Mutating a minibinder against a MobA-like NTP transferase domain

The target, from a MobA-like NTP transferase domain-containing protein of Bacillales: MRLVILVAGVGSRLRPLTDDRPKCLVEIGGQTILDRFLQQAVETNAFQEVVLITGYRQPQIEAAVNEWQKTHDLPVRLAHNERYDETNNGYSLLCAKDYLLDGFVLTDGDLLLEDGILRRVAGSAESHLAVDMQMKLDEEAMKFVLDENGYVTELSKEISVERGLGESIGLCKINAEDAPGVIGHLAKLVEQGEENEYYERAFQELIRESWKLKVVDVGDLRWVEVDDNNDMARAEQIFG

The starting binder, a helical design of 65 residues: SELARKMAVIYVRESRRLAEEVGLTGEDRRHIEEMARKLRNGEGFSAEELSRLIRIFEELLDRKQ

A model of the two together, with the target as the first chain:
């Protein structure tokens, strides 16, 4: 299976840090977010290849990968979204469609993960979302609801804080059996002109079709989504 | 399962809070308290018992708003 990292975004809420670099090349504790992911990918030892879905400042990411590759055997491939400033991460994921069919772990490129989270997610045979069932939800969270058998029945930001069981953290595993369905729904969204959708829209359609999607709780470990300068401060405190 | 227990803990806590706010009594209130007792004592519960707890929670939330 492959590790797929979404690194196309501009990171406008981290300006001026992102005026001259993509978010994944911002440093936390003297290490870039990208380098931390690549180190964890090597240590997990479960991936045949890492795929970076690039956009904003792709040449800088390519240069960083070329330097990293000089001392590491794990292949890193770029899949570029030329329309990164007009589209969202659902479209970006579809740009990597040729690399998804053997199964994949997908991560948002702005996450900092405690060691062990990536291994826990990669170690399950079934398709699942990594979730946090312990932190207090806010309105902006990608929330989820489960049935009594532990299958996801709802996944959205629109679920109320009171109804949500926790947050989907932007990390998941899609096994090879389920990958064609995900690709198919992403392609359908694009064909319909829905190019500004999160990739979770494809998951929502599959859930409506009775997709048996599970969750793995990682709320016992630390993670940070770095979206703005408050998140940067929290990331430095935890991971610095 | 560990996931089912995490779900039950959340739903018992939230259902108790909502039940107090609306003055819930009867069989639904007794089911909430029975689930709470099972969780405190480390006892198991069925998927049907969890499904009923989820339904009670959803109904309480709808009555609130």
């Amino acid at each position: 299976m492959r590790l797929v990292i979404l690194v196309a975004g501009v990171g406008s809420r981290l300006r001026p840090l992102t005026d001259d670099r993509p978010k994944c090349l911002v440093e936390i504790g003297g290490q870039t977010i990208l380098d931390r992911f690549l180190q964890q990918a090597v240590e997990t030892n479960a991936f045949q290849e890492v795929v970076l879905i690039t956009g904003y400042r792709q040449p800088q990411i390519e240069a960083a990968v070329n330097e990293w590759q000089k001392t590491h055997d794990l292949p890193v491939r770029l899949a570029h979204n030329e329309r990164y400033d007009e589209t969202n991460n659902g479209y970006s994921l579809l740009c990597a469609k040729d690399y998804l069919l053997d199964g994949f772990v997908l991560t948002d490129g702005d996450l900092l993960l405690e060691d062990g989270i990536l291994r826990r997610v990669a170690g399950s045979a079934e398709s699942h979302l990594a979730v946090d069932m312990q932190m207090k939800l806010d309105e902006e969270a990608m929330k989820f609801v489960l049935d009594e058998n532990g299958y996801v029945t709802e996944l959205s930001k629109e679920i109320s804080v009171e109804r949500g069981l926790g947050e989907s953290i932007g990390l998941c595993k899609i096994n090879a059996e389920d990958a064609p369905g995900v690709i198919g729904h992403l392609a359908k969204l694009v064909e319909q002109g829905e190019e500004n959708e999160y990739y979770e829209r494809a998951f929502q359609e599959l859930i409506r079709e009775s997709w048996k999607l599970k969750v793995v709780d990682v709320g016992d470990l630390r993670w940070v989504e770095v979206d703005d300068n408050n998140d940067m401060a929290r990331a430095e405190q935890i991971f610095g | 399962s560990e996931l089912a227990r995490k779900m039950a803990v959340i739903y018992v806590r939230e259902s108790r809070r909502l039940a107090e706010e609306v003055g819930l009594t009867g069989e639904d209130r007794r089911h909430i308290e029975e689930m709470a007792r099972k969780l405190r004592n480390g006892e198991g519960f069925s998927a049907e018992e969890l499904s009923r707890l989820i339904r009670i929670f959803e109904e309480l939330l709808d009555r609130k708003q």

The site combines target strand residues, including L146, L165, V215 and D217, with loop residues such as M133, E148 and the stretch from V161 to G164. The binder's first helix lies against the hydrophobic side chains and D217, while its third helix meets the charged E148, E162 and R163. Every structure and effect on binding described here comes from computational prediction, not from laboratory measurement.

1. The first candidate carries L3M, E58D and L61M. In the starting binder, L3 rests against target M133, L146 and V215, E58 forms a salt bridge with target R163, and L61 lies against target E162 and R163. Given these mutations, the model expects diminished binding, so the starting design stays. M3 keeps the leucine's partners, but D58 loses the salt bridge and M61 touches only E162. A looser hold on R163 may explain the decline, although no mutation is tested alone.

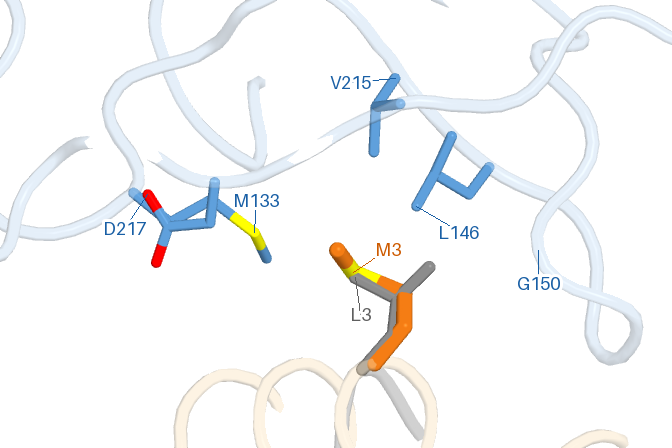
L3M beside target M133, L146, G150, V215 and D217, with the old side chain in gray, the new one in orange and target residues in blue. In every panel, a dashed line is a polar contact in that particular model; the discussion ignores those that don't recur across predictions.

2. Next come E14K in the first helix and S51T in the third. E14 has no lasting contact with the target, while S51 sits against target E148. Here the pair raises predicted binding, and the candidate becomes the best design so far. K14 hydrogen-bonds to the backbone of target V161, E162 and G164, whereas T51 only grazes E148. Binder L3 also gains contact with target G150, and binder I10 with target M133. Lysine can donate hydrogen bonds to backbone carbonyls, as glutamate cannot, which is a plausible source of the gain, though the two mutations are not separated.

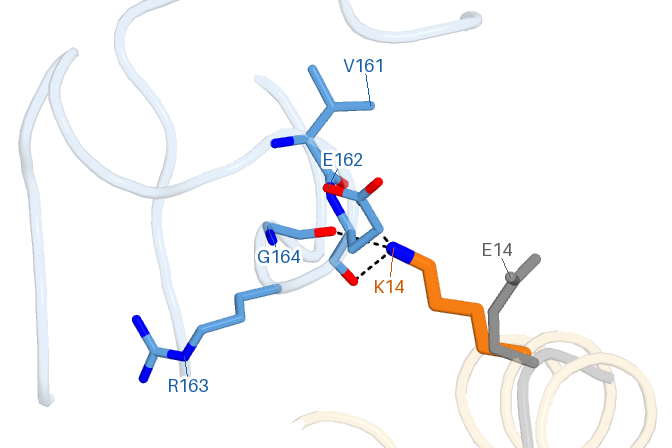
E14K beside target V161, E162, R163 and G164.

3. With K14 and T51 carried forward, this candidate adds I10M and A47E. I10, in the first helix, touches target M133 and L165, and A47, in the third, brushes target E148. For this variant, predicted affinity declines, and both mutations are dropped. M10 keeps only L165, and E47 skims target E148 and N149. Binder L3 loses G150, K6 stops packing against D217, and K14 loses its bond to V161. A flexible methionine may seat the helix less firmly than a branched isoleucine, and E47 may be repelled by E148.

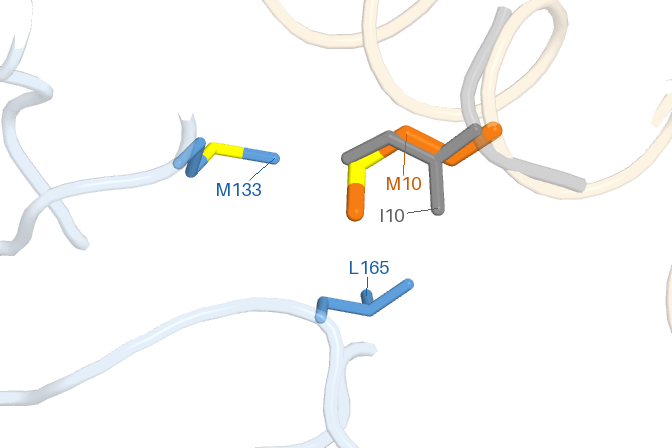
I10M beside target M133 and L165.

4. Consider L3F and A47K, which replace the leucine nestled among target M133, L146, G150 and V215 and the alanine at the edge of target E148. Together they worsen modelled binding and are not kept. K47 packs against E148 and N149 and hydrogen-bonds to the latter. F3, however, trades L146 and G150 for target V216 and D217, and binder K14 loses its bond to G164. The larger ring may shift the first helix, costing more than the new lysine contacts return.

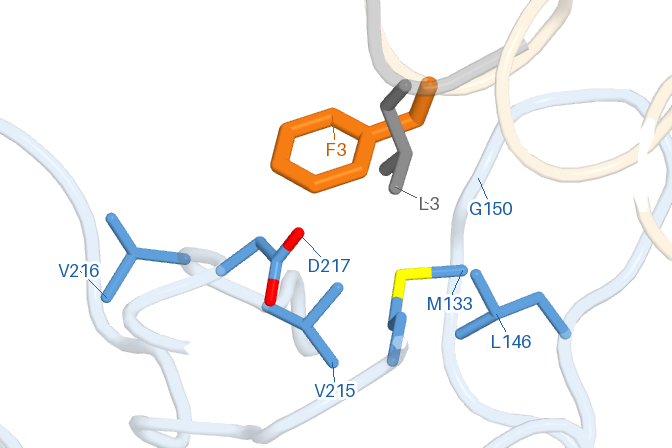
L3F among target M133, L146, G150, V215, V216 and D217.

5. L3H and K6D both alter the first helix. L3 occupies its hydrophobic patch, and K6 lies against target M133 and D217, forming a salt bridge with the aspartate. As long as this pair is included, the binder is predicted to underperform the best design so far, so it is set aside. H3 hydrogen-bonds to the backbone of target V215 but loses M133 and G150, while D6 puts a negative charge near D217. Binder S1 gains target N149, and binder F57 leaves target R163. Charge repulsion and poorer hydrophobic packing are both likely costs.

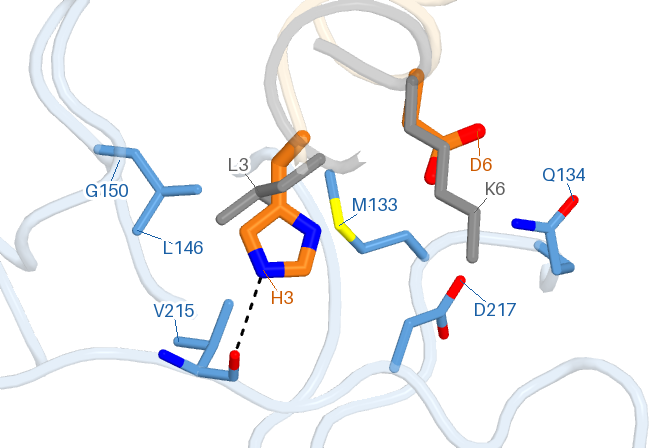
L3H and K6D with target M133, Q134, L146, G150, V215 and D217.

6. This candidate combines K6I and E58D. K6 pairs with target D217, while E58 has no stable target partner in the best design so far. Given these changes, binding is expected to weaken, and neither is retained. I6 still touches M133 and D217 but cannot form a salt bridge, and D58 finds no partner. Binder M7, K14 and F57 lose their contacts with target L165, G164 and R163, respectively. Together with candidate 5, this suggests that position 6 benefits from positive charge as well as packing.

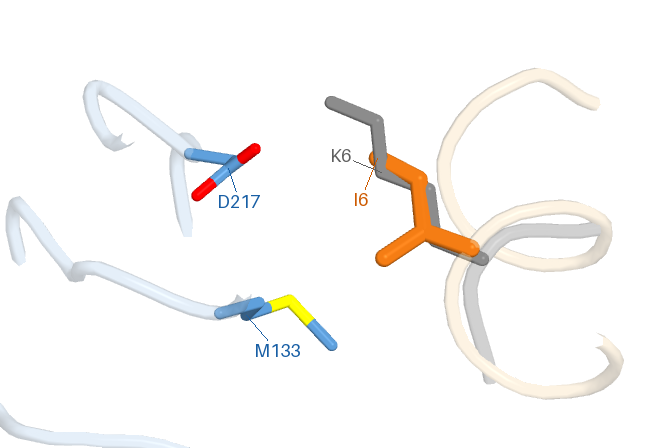
K6I beside target M133 and D217.

7. K14R changes the lysine bonded to the backbone of target V161, E162 and G164, and E58Y changes the unengaged glutamate. Here the mutations keep predicted binding about steady, and the best design so far stands. R14 bonds to E162 and G164 but not V161. Y58 settles against target R163 as binder F57 loses that contact. Arginine seems able to do much of the lysine's job, and one aromatic contact may simply replace another.

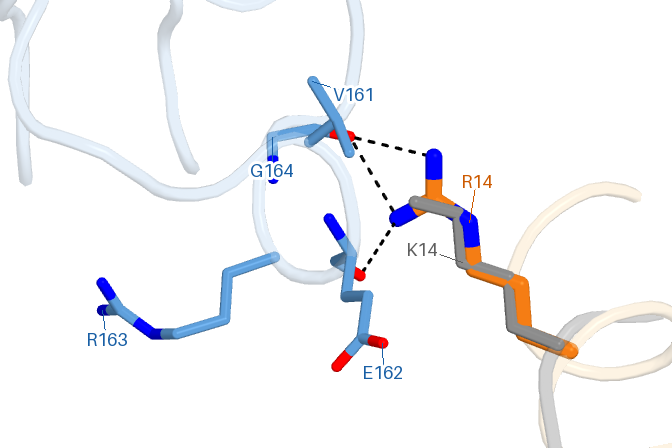
K14R beside target V161, E162, R163 and G164.

8. Y11H, I54Y and L61Q arrive together. Y11, in the first helix, rests on target L165. In the third helix, I54 makes no regular target contact, and L61 meets target E162 and R163. For this variant, computed affinity declines sharply, and it is discarded. The model cannot place the binder reliably, so there are no new contacts to read. More polar residues at 11 and 61 may weaken packing, or a bulky tyrosine at 54 may disturb the helices.

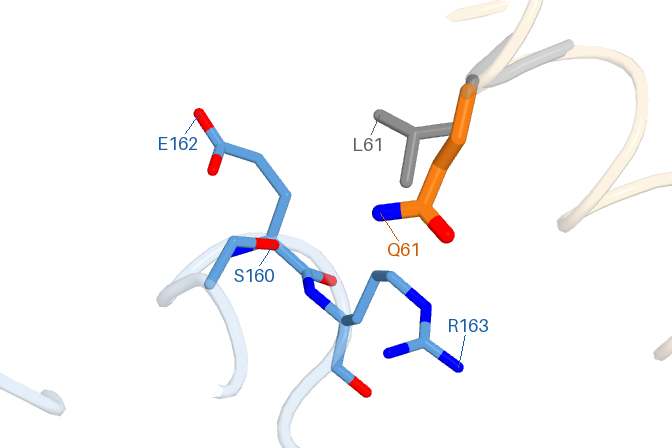
L61Q, with the variant laid onto the earlier design's pose, near target S160, E162 and R163.

9. Consider Y11N, T51I and F57Y, at positions where the binder touches target L165, grazes E148 and leans on R163, respectively. The combination greatly worsens predicted binding and is rejected. No trustworthy arrangement of the complex emerges. Asparagine offers L165 much less surface than a tyrosine ring does. Since candidate 8 also replaces Y11, that ring may be important, but the accompanying mutations could be responsible in either case.

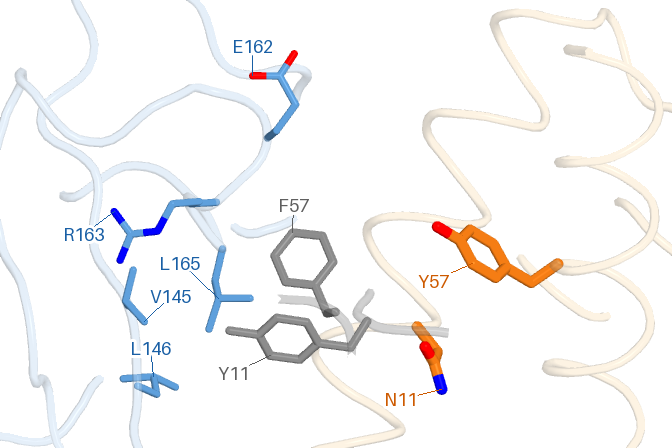
Y11N and F57Y with target V145, L146, E162, R163 and L165.

10. The next mutations are L3K, I54V and F57I. L3 sits among target M133, L146, G150 and V215, I54 has no settled target partner, and F57 touches target R163. With all three included, the binder is expected to fall far short of the best design so far, and none is kept. Its position on the target is uncertain. Burying a charge in the hydrophobic patch would probably be costly, and smaller side chains at 54 and 57 could loosen the binder's own packing.

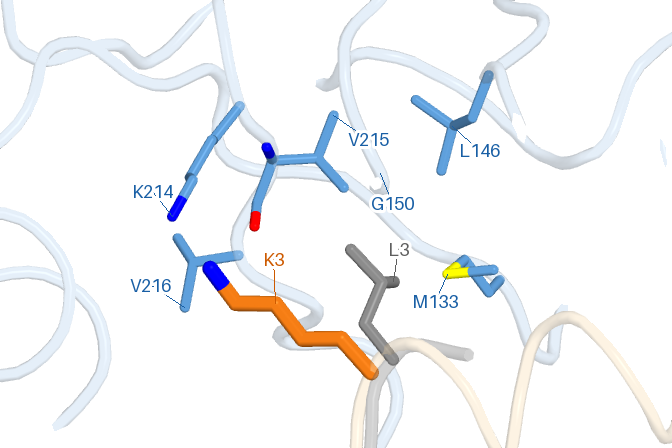
L3K, with the variant laid onto the earlier design's pose, among target M133, L146, G150, K214, V215 and V216.

11. L3F is now paired with K6H, changing the leucine in the hydrophobic patch and the lysine that bridges to target D217. Given this pair, the model expects greatly diminished binding, and the candidate is dropped. No dependable binding geometry is available to explain why. Histidine is shorter than lysine and mostly uncharged at neutral pH, so a lost salt bridge may compound the altered fit of F3 seen in candidate 4.

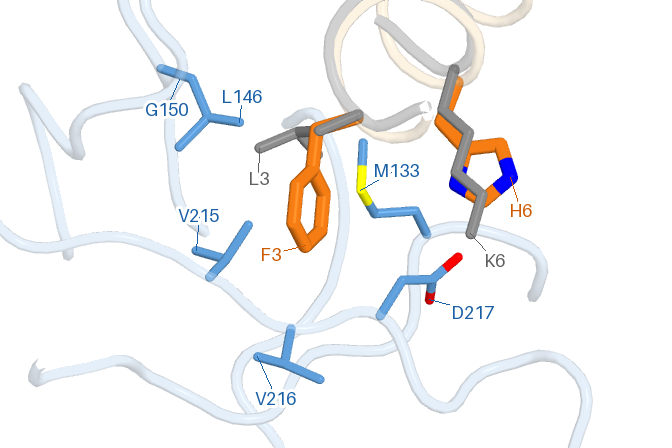
L3F and K6H with target M133, L146, G150, V215, V216 and D217.

12. This candidate carries H31F in the second helix, with L50F and E58Y in the third. Of the old residues, only L50 consistently touches the target, at E148. Here the mutations raise predicted binding, and all three join K14 and T51 in the best design so far. F50 lies against E148, and the neighboring binder T51 now packs against that glutamate and hydrogen-bonds to it. Y58 lightly brushes target V145 and R163, binder F57 loses R163, and F31 has no target partner. A closer fit around E148 is a reasonable explanation, but F31 might also help within the binder, and no single mutation can take the credit.

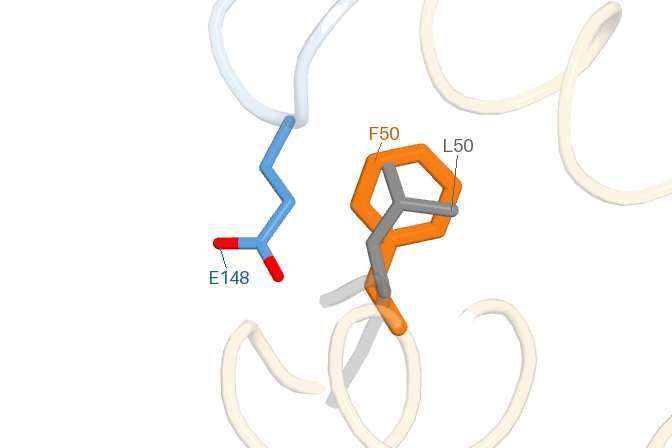
L50F beside target E148.

13. R40A lies in the second helix and S46T in a loop, and neither original residue holds a contact with the target. For this variant, predicted affinity holds roughly steady, so the mutations are not adopted. A40 and T46 also stay clear of the interface. Binder K14 gains some packing against target E162, with no evident benefit.

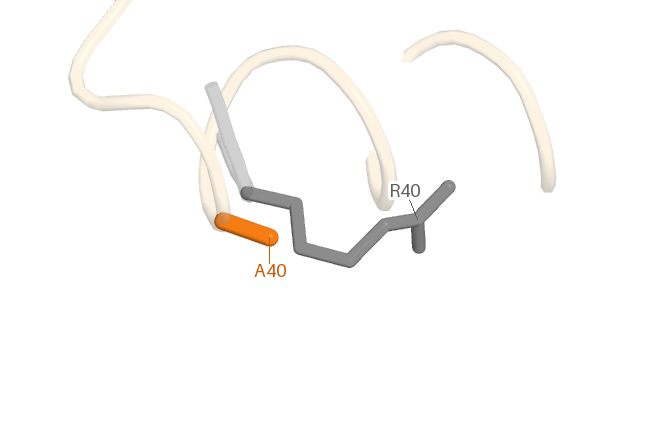
R40A, with no target residue close enough to be drawn.

14. Consider L24A and T25S, which trim adjacent loop residues that do not engage the target. They leave modelled binding essentially alone, and the best design so far is unchanged. Neither smaller side chain gains a contact, which suggests that binding depends little on bulk in this loop.

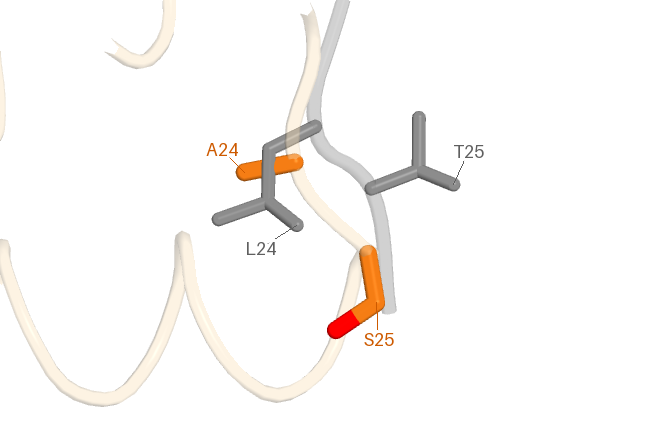
L24A and T25S, with no target residue near enough to show.

15. L24A and S46T are now combined, both at loop positions without a target partner. As long as these are the only changes, the binder is predicted to track the best design so far closely, and they are not carried forward. A24 and T46 again form no lasting contacts, consistent with both positions being tolerant.

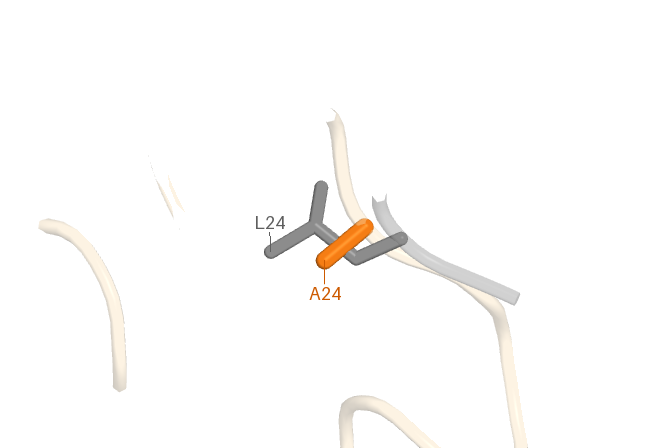
L24A, with no target residue within drawing range.

16. G26D changes a loop glycine and R40A the second-helix arginine, neither of which engages the target. Given these mutations, the model expects largely unaltered binding, and the best design so far stays. The new residues make no stable target contact, which probably explains the indifference. As in candidate 13, binder K14 gains packing against target E162.

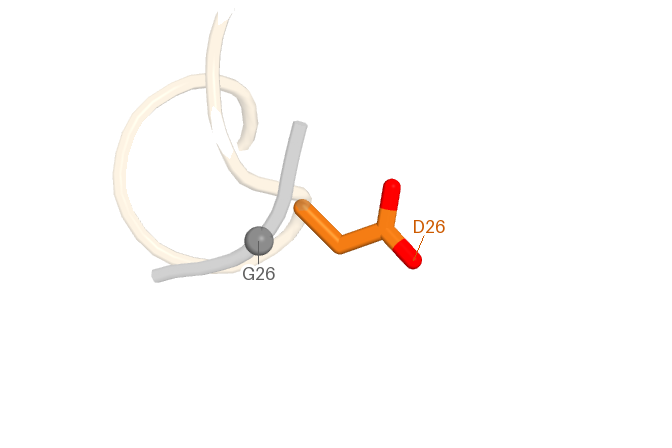
G26D, with no target residue close enough to appear.

The overall best is candidate 12, which carries E14K, H31F, L50F, S51T and E58Y and is predicted to bind far better than the start, with a confidently modelled interface: SELARKMAVIYVRKSRRLAEEVGLTGEDRRFIEEMARKLRNGEGFSAEEFTRLIRIFYELLDRKQ

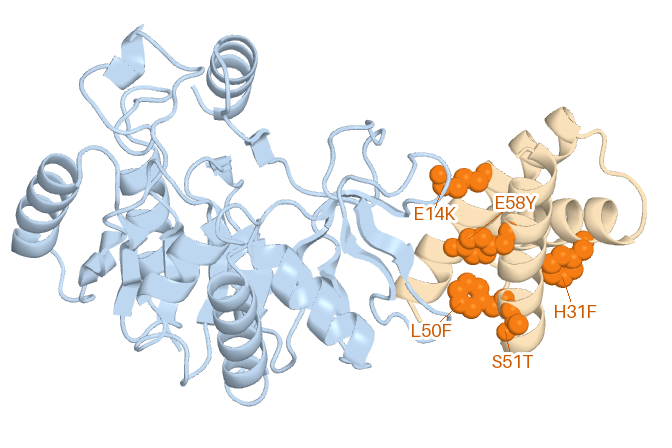
The whole final complex, with the target in pale blue, the binder in pale orange and the side chains that differ from the start as orange spheres.

The predictions favor a first helix that presents a hydrophobic face with positive charges alongside it. Binder L3 fits among target M133, L146, G150 and V215, while M7, I10 and Y11 gather around target L165. Binder K6 forms a salt bridge with target D217, and in the final complex binder R17 forms another with target E162. Position 14 appears to want a long, positively charged hydrogen-bond donor for the backbone of the V161 to G164 loop, with lysine retained and arginine apparently comparable.

On the third helix, the favored design places an aromatic F50 and a hydroxyl-bearing T51 against target E148, and keeps the nonpolar L61 against target E162 and R163. The substitutions tried at binder positions 24, 25, 26, 40 and 46 make little predicted difference.

The predictions argue against aromatic or charged replacements for binder L3, removing the positive charge at 6, methionine at 10, and smaller polar residues in place of Y11. Both candidates that replace L61 also fare worse. Because every candidate changes several residues, these preferences are inferences from combinations, but together they favor preserving the hydrophobic fit while adding hydrogen bonds to the target loops around it.